Side-chain substitutions in a minibinder against a rubrerythrin-domain protein

The target was a rubrerythrin diiron-binding domain-containing protein from Geobacteraceae. Its binding site was largely helical, with charged side chains surrounding a small hydrophobic patch. The structures and binding outcomes described here were all computed, and none came from experiment.

Target sequence: MLRKVQRDNAAGGNKMANITRLSLKEIHILESCWIVEEKCAHIYRHFAKIFAKDPVVAELWNKIAKEEDHHADQFRLAACHLGTGIKDVKVNDRKVKSIIAKLEKIHEEIRTCHPTLAEAFELALYIEKSLAEYHIGSILTFADNELSKLFKKMELQDQGHLKMLQDAVEEIDAIEALK

Starting minibinder, 66 residues: MELTKEQQEILDRAKEYYEKGQIEELSKSITVDEARILLFILANVNISEDLIFFIVKVLIEFFLNQ

The predicted pose of the binder on its target:
Amino acid sequence: MLRKVQRDNAAGGNKMANITRLSLKEIHILESCWIVEEKCAHIYRHFAKIFAKDPVVAELWNKIAKEEDHHADQFRLAACHLGTGIKDVKVNDRKVKSIIAKLEKIHEEIRTCHPTLAEAFELALYIEKSLAEYHIGSILTFADNELSKLFKKMELQDQGHLKMLQDAVEEIDAIEALK
Amino acid sequence: MELTKEQQEILDRAKEYYEKGQIEELSKSITVDEARILLFILANVNISEDLIFFIVKVLIEFFLNQ
């Protein structure tokens, strides 16, 4: 953490490289957001392992986990990118820390209590709703237009995750009702 | 969307390096202007998720080593 910030601030004497000097608060927010995405990816990858005997299900969880890794990398890119600061931040550090604590507890619980597939989808839906409530992925507007467009695409992908998970829960509920 | 010849050449080059998995090699070979073109491509061009992921990693490596 501190060494990364010092490297960005020290910029090796070349002002064109990493020319936007994000504040320590801005860097901390971006780092916290990529930690959230990494922890989501770990949880979803664990589900892929739990349900490995069903290759279709395991592939679904691996795909979602890869997309969360992708989002974490986008936050990393923003943290090291040239030429822009953050124009607008809607969530404070305390809210992001709260989400991180929730994800850590969830991860510990699924390690000791093997969920059913229905429980895994419901848990993933709970996670994604929590991220949406705290505007993870949409809390940031950048002065750089291209970076802002990239984060807009992430927001749309997150909305897609919510819909897919809601549909999966509803489908499972419908199948159970027929039994 | 229609890309300029320069934009298309950089995209084609990124695809070649992607097929070889050569993140560091592409990162070391691009200029600041080419990095900006790759960012433009990420934001505006419909490319595969795997290629997006590769280009993002290339750009992270590039910016960290500037």
């Amino acid at each position: 953490m501190l060494r990364k910030v010092q490297r960005d601030n020290a910029a090796g004497g070349n002002k064109m490289a990493n020319i936007t000097r994000l504040s320590l608060k801005e860097i901390h927010i971006l780092e916290s957001c990529w930690i959230v995405e990494e922890k989501c990816a770990h949880i979803y990858r664990h589900f892929a392992k739990i349900f490995a005997k069903d290759p279709v299900v395991a592939e679904l969880w691996n795909k979602i986990a890869k997309e969360e890794d992708h989002h974490a990398d986008q936050f990393r890119l923003a943290a090291c990118h040239l030429g822009t600061g953050i124009k607008d931040v809607k969530v404070n550090d305390r809210k992001v820390k709260s989400i991180i604590a929730k994800l850590e507890k969830i991860h510990e619980e699924i390690r000791t209590c093997h969920p059913t597939l229905a429980e895994a989808f419901e848990l993933a839906l709970y996670i994604e709703k929590s991220l949406a409530e705290y505007h993870i992925g949409s809390i940031l507007t950048f002065a750089d237009n291209e970076l802002s467009k990239l984060f807009k695409k992430m927001e749309l992908q997150d909305q897609g995750h919510l819909k897919m998970l809601q549909d999966a829960v509803e489908e499972i509920d419908a199948i159970e009702a027929l039994k | 969307m229609e890309l300029t010849k320069e934009q298309q050449e950089i995209l084609d080059r990124a695809k070649e390096y992607y097929e070889k998995g050569q993140i560091e090699e592409l990162s070391k070979s691009i200029t600041v202007d080419e990095a900006r073109i790759l960012l433009f491509i990420l934001a505006n061009v419909n490319i595969s998720e795997d290629l997006i992921f590769f280009i993002v990693k290339v750009l992270i490596e590039f910016f960290l080593n500037q």

The binder's third helix lay against target H81, D144, E146, K149 and K153, while its fourth ran from target K66 and H70 past L77 to C80. Each variant was made from the current lead, initially the starting design, and compared with it.

1. R36L and V56A replaced an arginine that hydrogen-bonded to target H81 and paired with D144, and a valine resting on target D73 and L77. Against the current lead, the predicted binding outcome was a large loss. The variant could not be placed reliably on the target. Removing polar bonds and packing together may have been responsible.

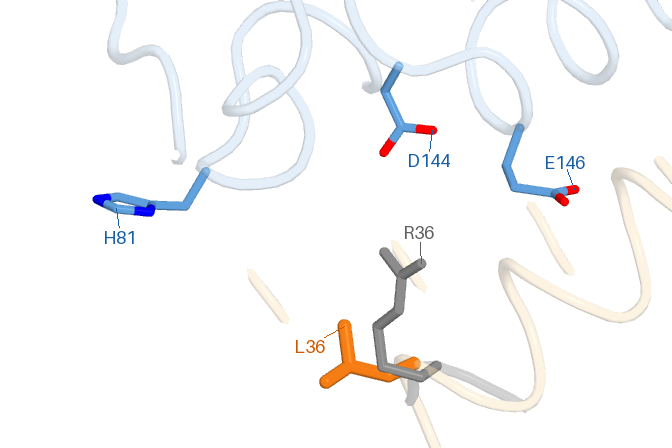
R36L near target H81, D144 and E146, with the old side chain gray, the new one orange and target residues blue. Each close-up shows one of several predicted models, with close polar atoms joined by dashes; only those that persist from model to model count as bonds in the text.

2. F53L and F63E replaced rings lying, respectively, on target H70 and on target L77, C80, H81 and L82. The takeaway was that modelled binding deteriorated sharply. The binder shifted, and neither new residue held a persistent contact. A carboxylate probably suited the hydrophobic patch poorly, although F53L may have contributed.

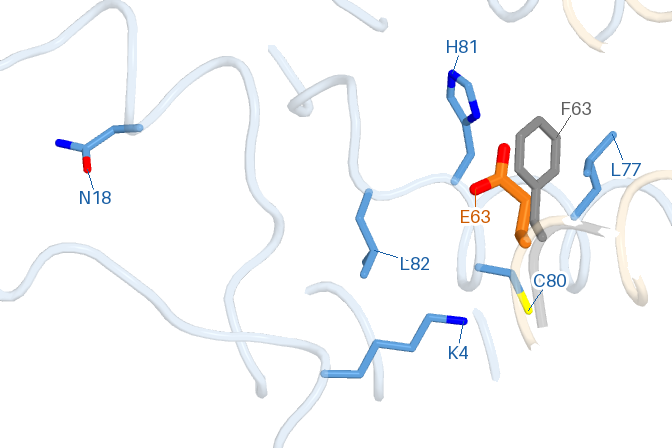
F63E with target L77, C80, H81 and L82.

3. L39F and D50N altered a leucine touching target H81 and E146 and an aspartate paired with target K66. Judged against the current lead, they conferred greatly diminished predicted binding. F39 additionally reached target L77 and L147, and N50 hydrogen-bonded to K66, but the binder moved, parting its V56 from target L77 and its L64 from C80. Added bulk, the missing charge or both may have unseated it.

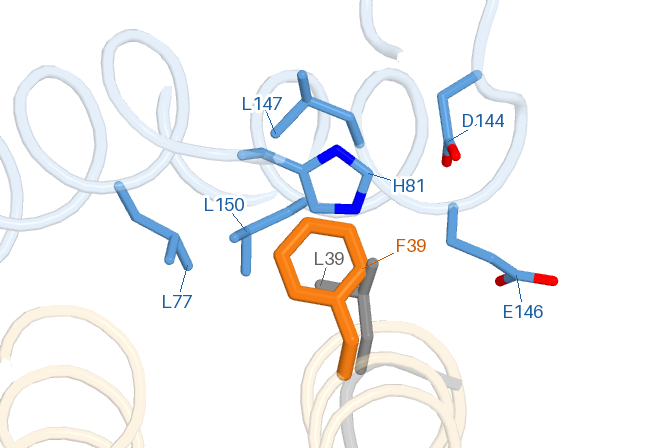
L39F with target L77, H81, E146 and L147.

4. F40L and D50R changed a ring that grazed target E146 and the aspartate bridging to target K66. The variant was classified as strongly affinity-reducing in the predictions. L40 still grazed E146, whereas R50 found no lasting partner. Replacing an acid with a positive charge near that lysine was a plausible cause, though not an isolated one.

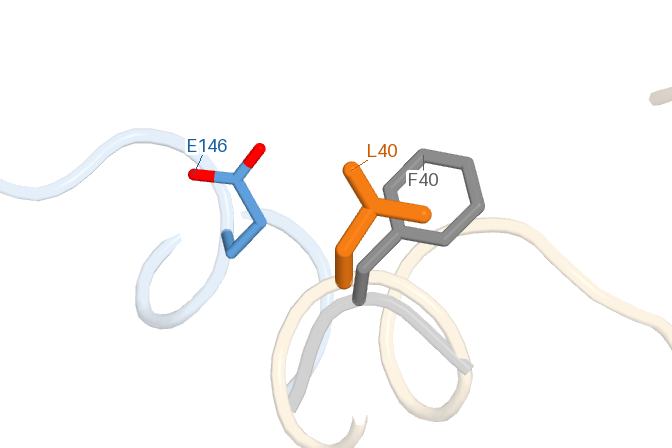
F40L with target E146.

5. L39Y and I52F replaced the leucine against target H81 and E146 and an isoleucine without regular contacts. The pair seemed to leave predicted affinity lower. Y39 met target L82, E146 and L150 and hydrogen-bonded to the L147 backbone, while F52 lay on target L150 and K153. Binder R36, however, lost its salt bridge to target D144, which may have outweighed the added packing.

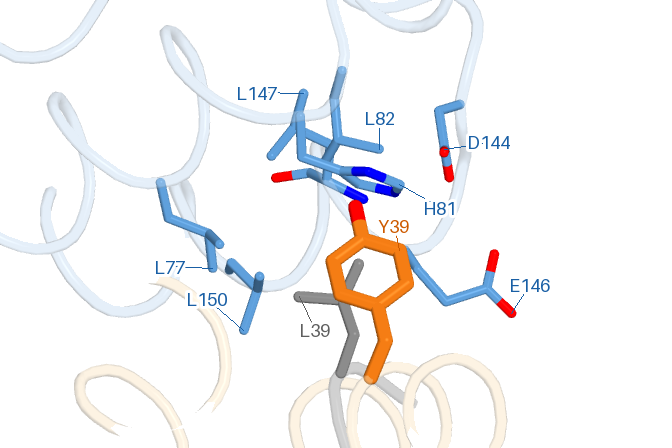
L39Y with target L82, D144, E146, L147 and L150.

6. E49H and I60Y changed a glutamate hydrogen-bonded to target H70 and an isoleucine seated among target D73, R76 and L77. Relative to the current lead, the computed result was a large loss of binding. H49 rested on H70 without the hydrogen bond, and Y60 met R76 and C80. Binder L59 gained contact with target L77, but V56 lost it, and binder L64 left C80. Tyrosine may have been too large for this position.

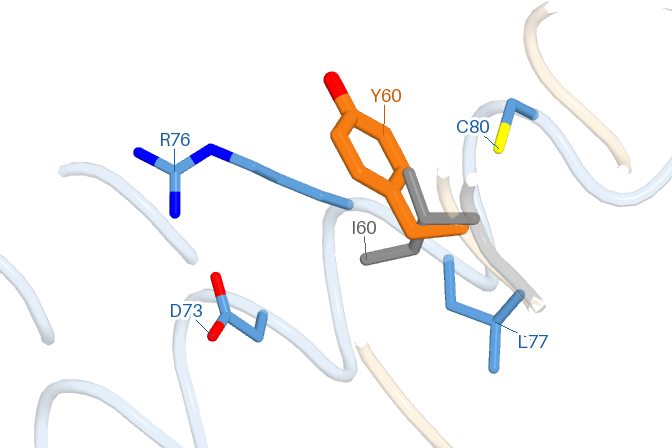
I60Y with target D73, R76, L77 and C80.

7. L42I and L64E replaced one leucine whose backbone hydrogen-bonded to target K153 and another that touched target C80. Here predicted binding improved, and the variant became the current lead. I42 kept the backbone bond and added packing against target L150, while E64 retained C80 and formed a salt bridge with target R76. Either substitution could have helped, since each added an interaction without surrendering one.

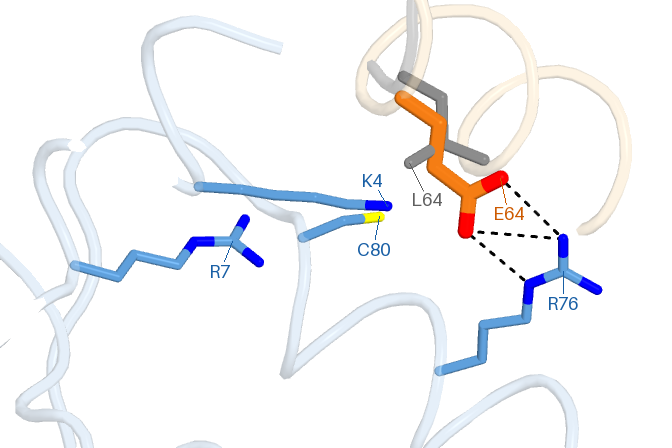
L64E with target R76 and C80.

8. V32R and I52E introduced charges at two positions that had no consistent contact with the target. Compared with the current lead, they conferred improved modelled binding, and both were carried forward. R32 remained unengaged, but E52 lay against target H70, hydrogen-bonded to it and paired with K153. Binder V56 exchanged target L77 for H70, and binder L39 left H81. The polar links of E52 offered a possible explanation, although an indirect effect of R32 could not be excluded.

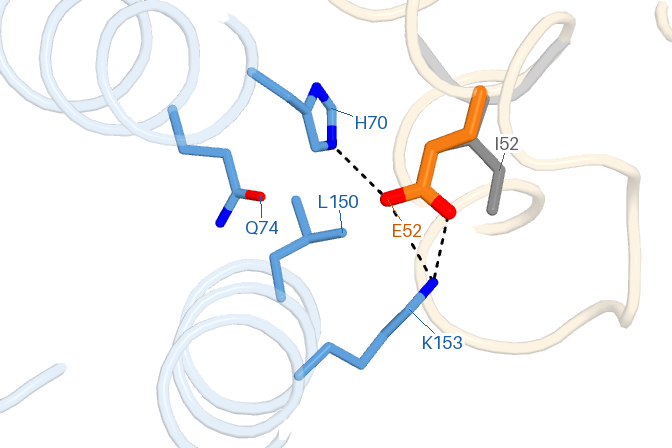
I52E with target H70, Q74, L150 and K153.

9. R36Q and I60L altered the arginine, now paired with target D144 and E146, and the isoleucine on target D73, R76 and L77. The predictions classed this variant as affinity-reducing. Q36 only brushed target H81, and L60 lost L77. New contacts from binder N44 to target E146 and binder F53 to target E67 apparently did not compensate. The missing salt bridges were the likelier cost.

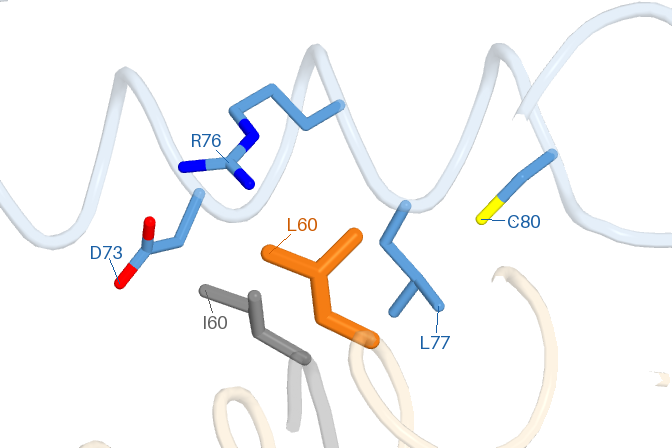
I60L with target D73, R76, L77 and C80.

10. E49D and K57R changed a glutamate now close to the like-charged target E67 and a lysine paired with target D73. They appeared to leave predicted affinity about where it was, and the current lead was retained. D49 remained near E67, while R57 kept the salt bridge and also leaned on D73. Conserving both charges presumably preserved the repulsion and the attraction alike.

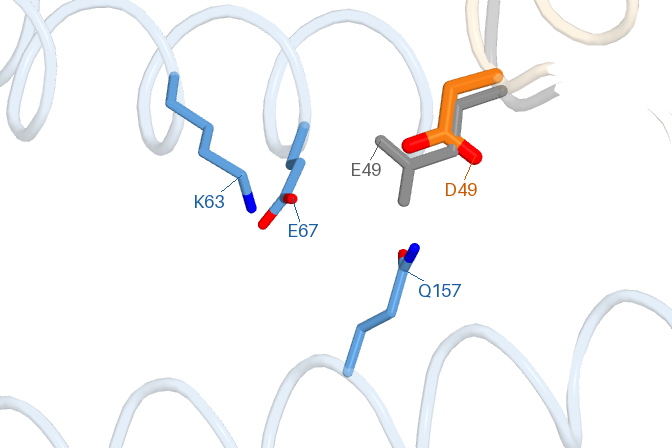
E49D with target K63, E67 and Q157.

11. F40M and L59R replaced hydrophobic residues resting on target E146 and L77, respectively. With the current lead as reference, the expected binding outcome was a large loss. M40 scarcely reached E146, and R59 stayed against L77. Holding a charge beside a leucine was probably costly, and looser packing at position 40 may have added to the penalty.

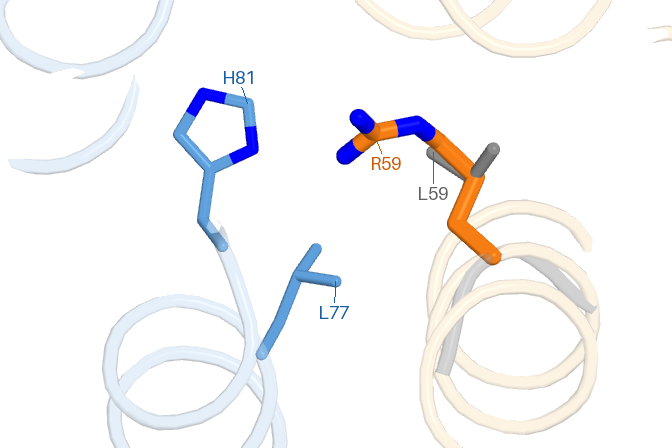
L59R with target L77 and H81.

12. E52Q and I60V changed the glutamate engaging target H70 and K153 and the isoleucine on target D73, R76 and L77. In short, modelled binding held roughly steady, and neither substitution was kept. Q52 only skimmed target H70, Q74, L150 and K153, while V60 retained R76 and L77. The bonds of E52 thus seemed dispensable, unless valine offset their loss in a way the contacts did not reveal.

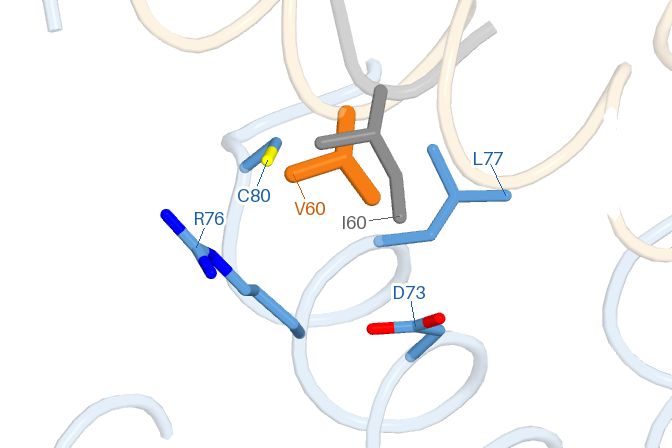
I60V with target D73, R76, L77 and C80.

13. V56L and E64R altered the valine on target H70 and D73 and the glutamate engaging target R76 and C80. Judged against the current lead, they conferred essentially no change in predicted binding and were not adopted. L56 additionally reached target Q74 and L77, whereas R64 lost the salt bridge and merely brushed C80. Binder F53 moved from target K66 toward D69 and D73, and binder E52 lost its hydrogen bond to H70. Better packing may have balanced the polar losses.

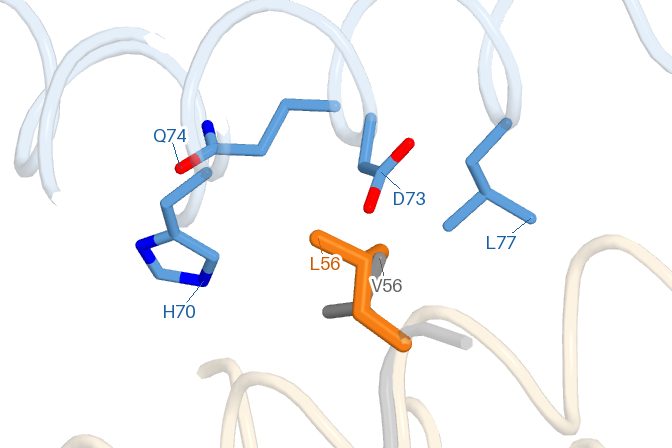
V56L with target H70, D73, Q74 and L77.

14. E49Y and F53I replaced the glutamate beside target E67 and the ring on target K66 and H70. The computed classification was affinity-enhancing, and this variant became the current lead. Y49 lay against target E67, H70 and Q157 and hydrogen-bonded to Q157, while I53 preserved the contacts of the phenylalanine. Exchanging repulsion for packing and a hydrogen bond probably helped, although the two substitutions were not examined separately.

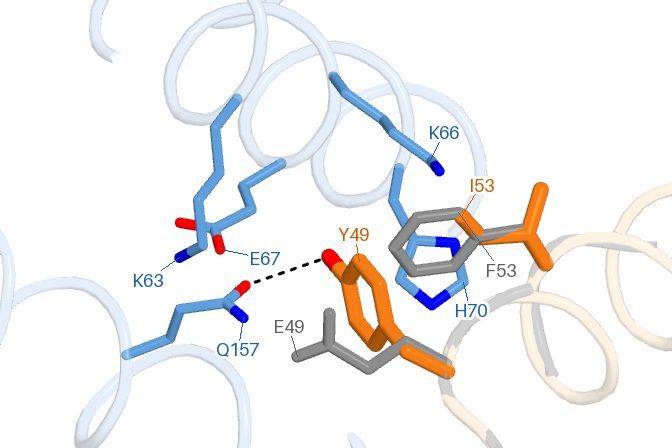
E49Y and F53I with target K66, E67, H70 and Q157.

15. I60L and F63Y changed the isoleucine on target D73, R76 and L77 and the ring on target L77, C80 and H81. Predicted affinity seemed to stay about where it was, so the current lead stood. L60 kept the same partners, and Y63 traded H81 for target L82. Binder A43 reached target L150, while binder R36 lost its hydrogen bond to H81. Both replacements were probably similar enough to keep the patch covered.

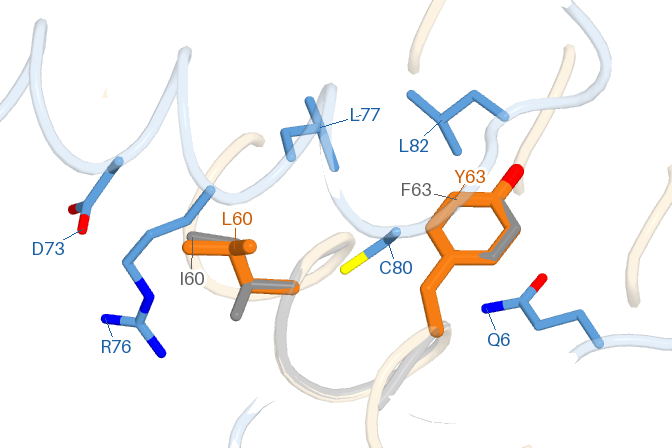
I60L and F63Y with target D73, R76, L77, C80 and L82, the old binder being superimposed on the new pose.

The best design overall was variant 14, carrying V32R, L42I, E49Y, I52E, F53I and L64E. Its predicted binding was far better than that of the starting design, and its interface was modelled with confidence.

Final sequence: MELTKEQQEILDRAKEYYEKGQIEELSKSITRDEARILLFIIANVNISYDLEIFIVKVLIEFFENQ

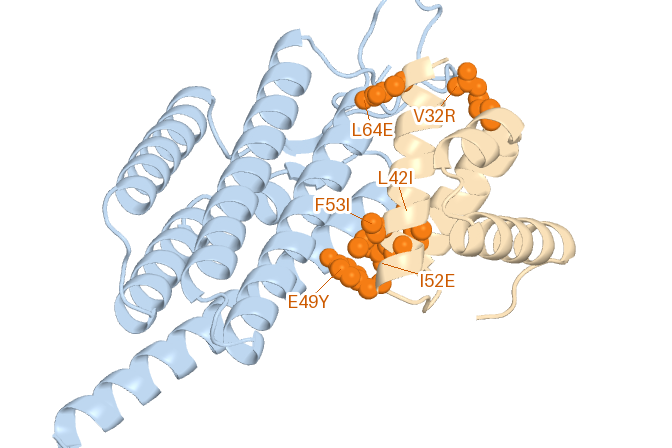
The whole final complex, with the target pale blue, the binder pale orange and side chains that differ from the start as orange spheres.

Taken together, the predictions favored a hydrophobic center flanked by complementary charges, although paired substitutions left individual contributions uncertain. Binder V56, L59, I60 and F63 covered target L77 and its neighbors. Leucine was tolerated at 56, leucine or valine at 60, and tyrosine at 63. Modest aliphatic residues suited positions 39, 42 and 53, and tyrosine at 49 suited the space beside target E67, H70 and Q157.

Around this center, the favored design paired binder R36 with target D144 and E146, binder D50 with target K66, and a basic residue at 57 with target D73. Glutamates at 52 and 64 complemented target K153 and R76 but appeared replaceable. The predictions argued against removing the charge at 36, neutralizing or reversing it at 50, introducing charges at 59 or 63, and placing aromatic bulk at 39 or 60.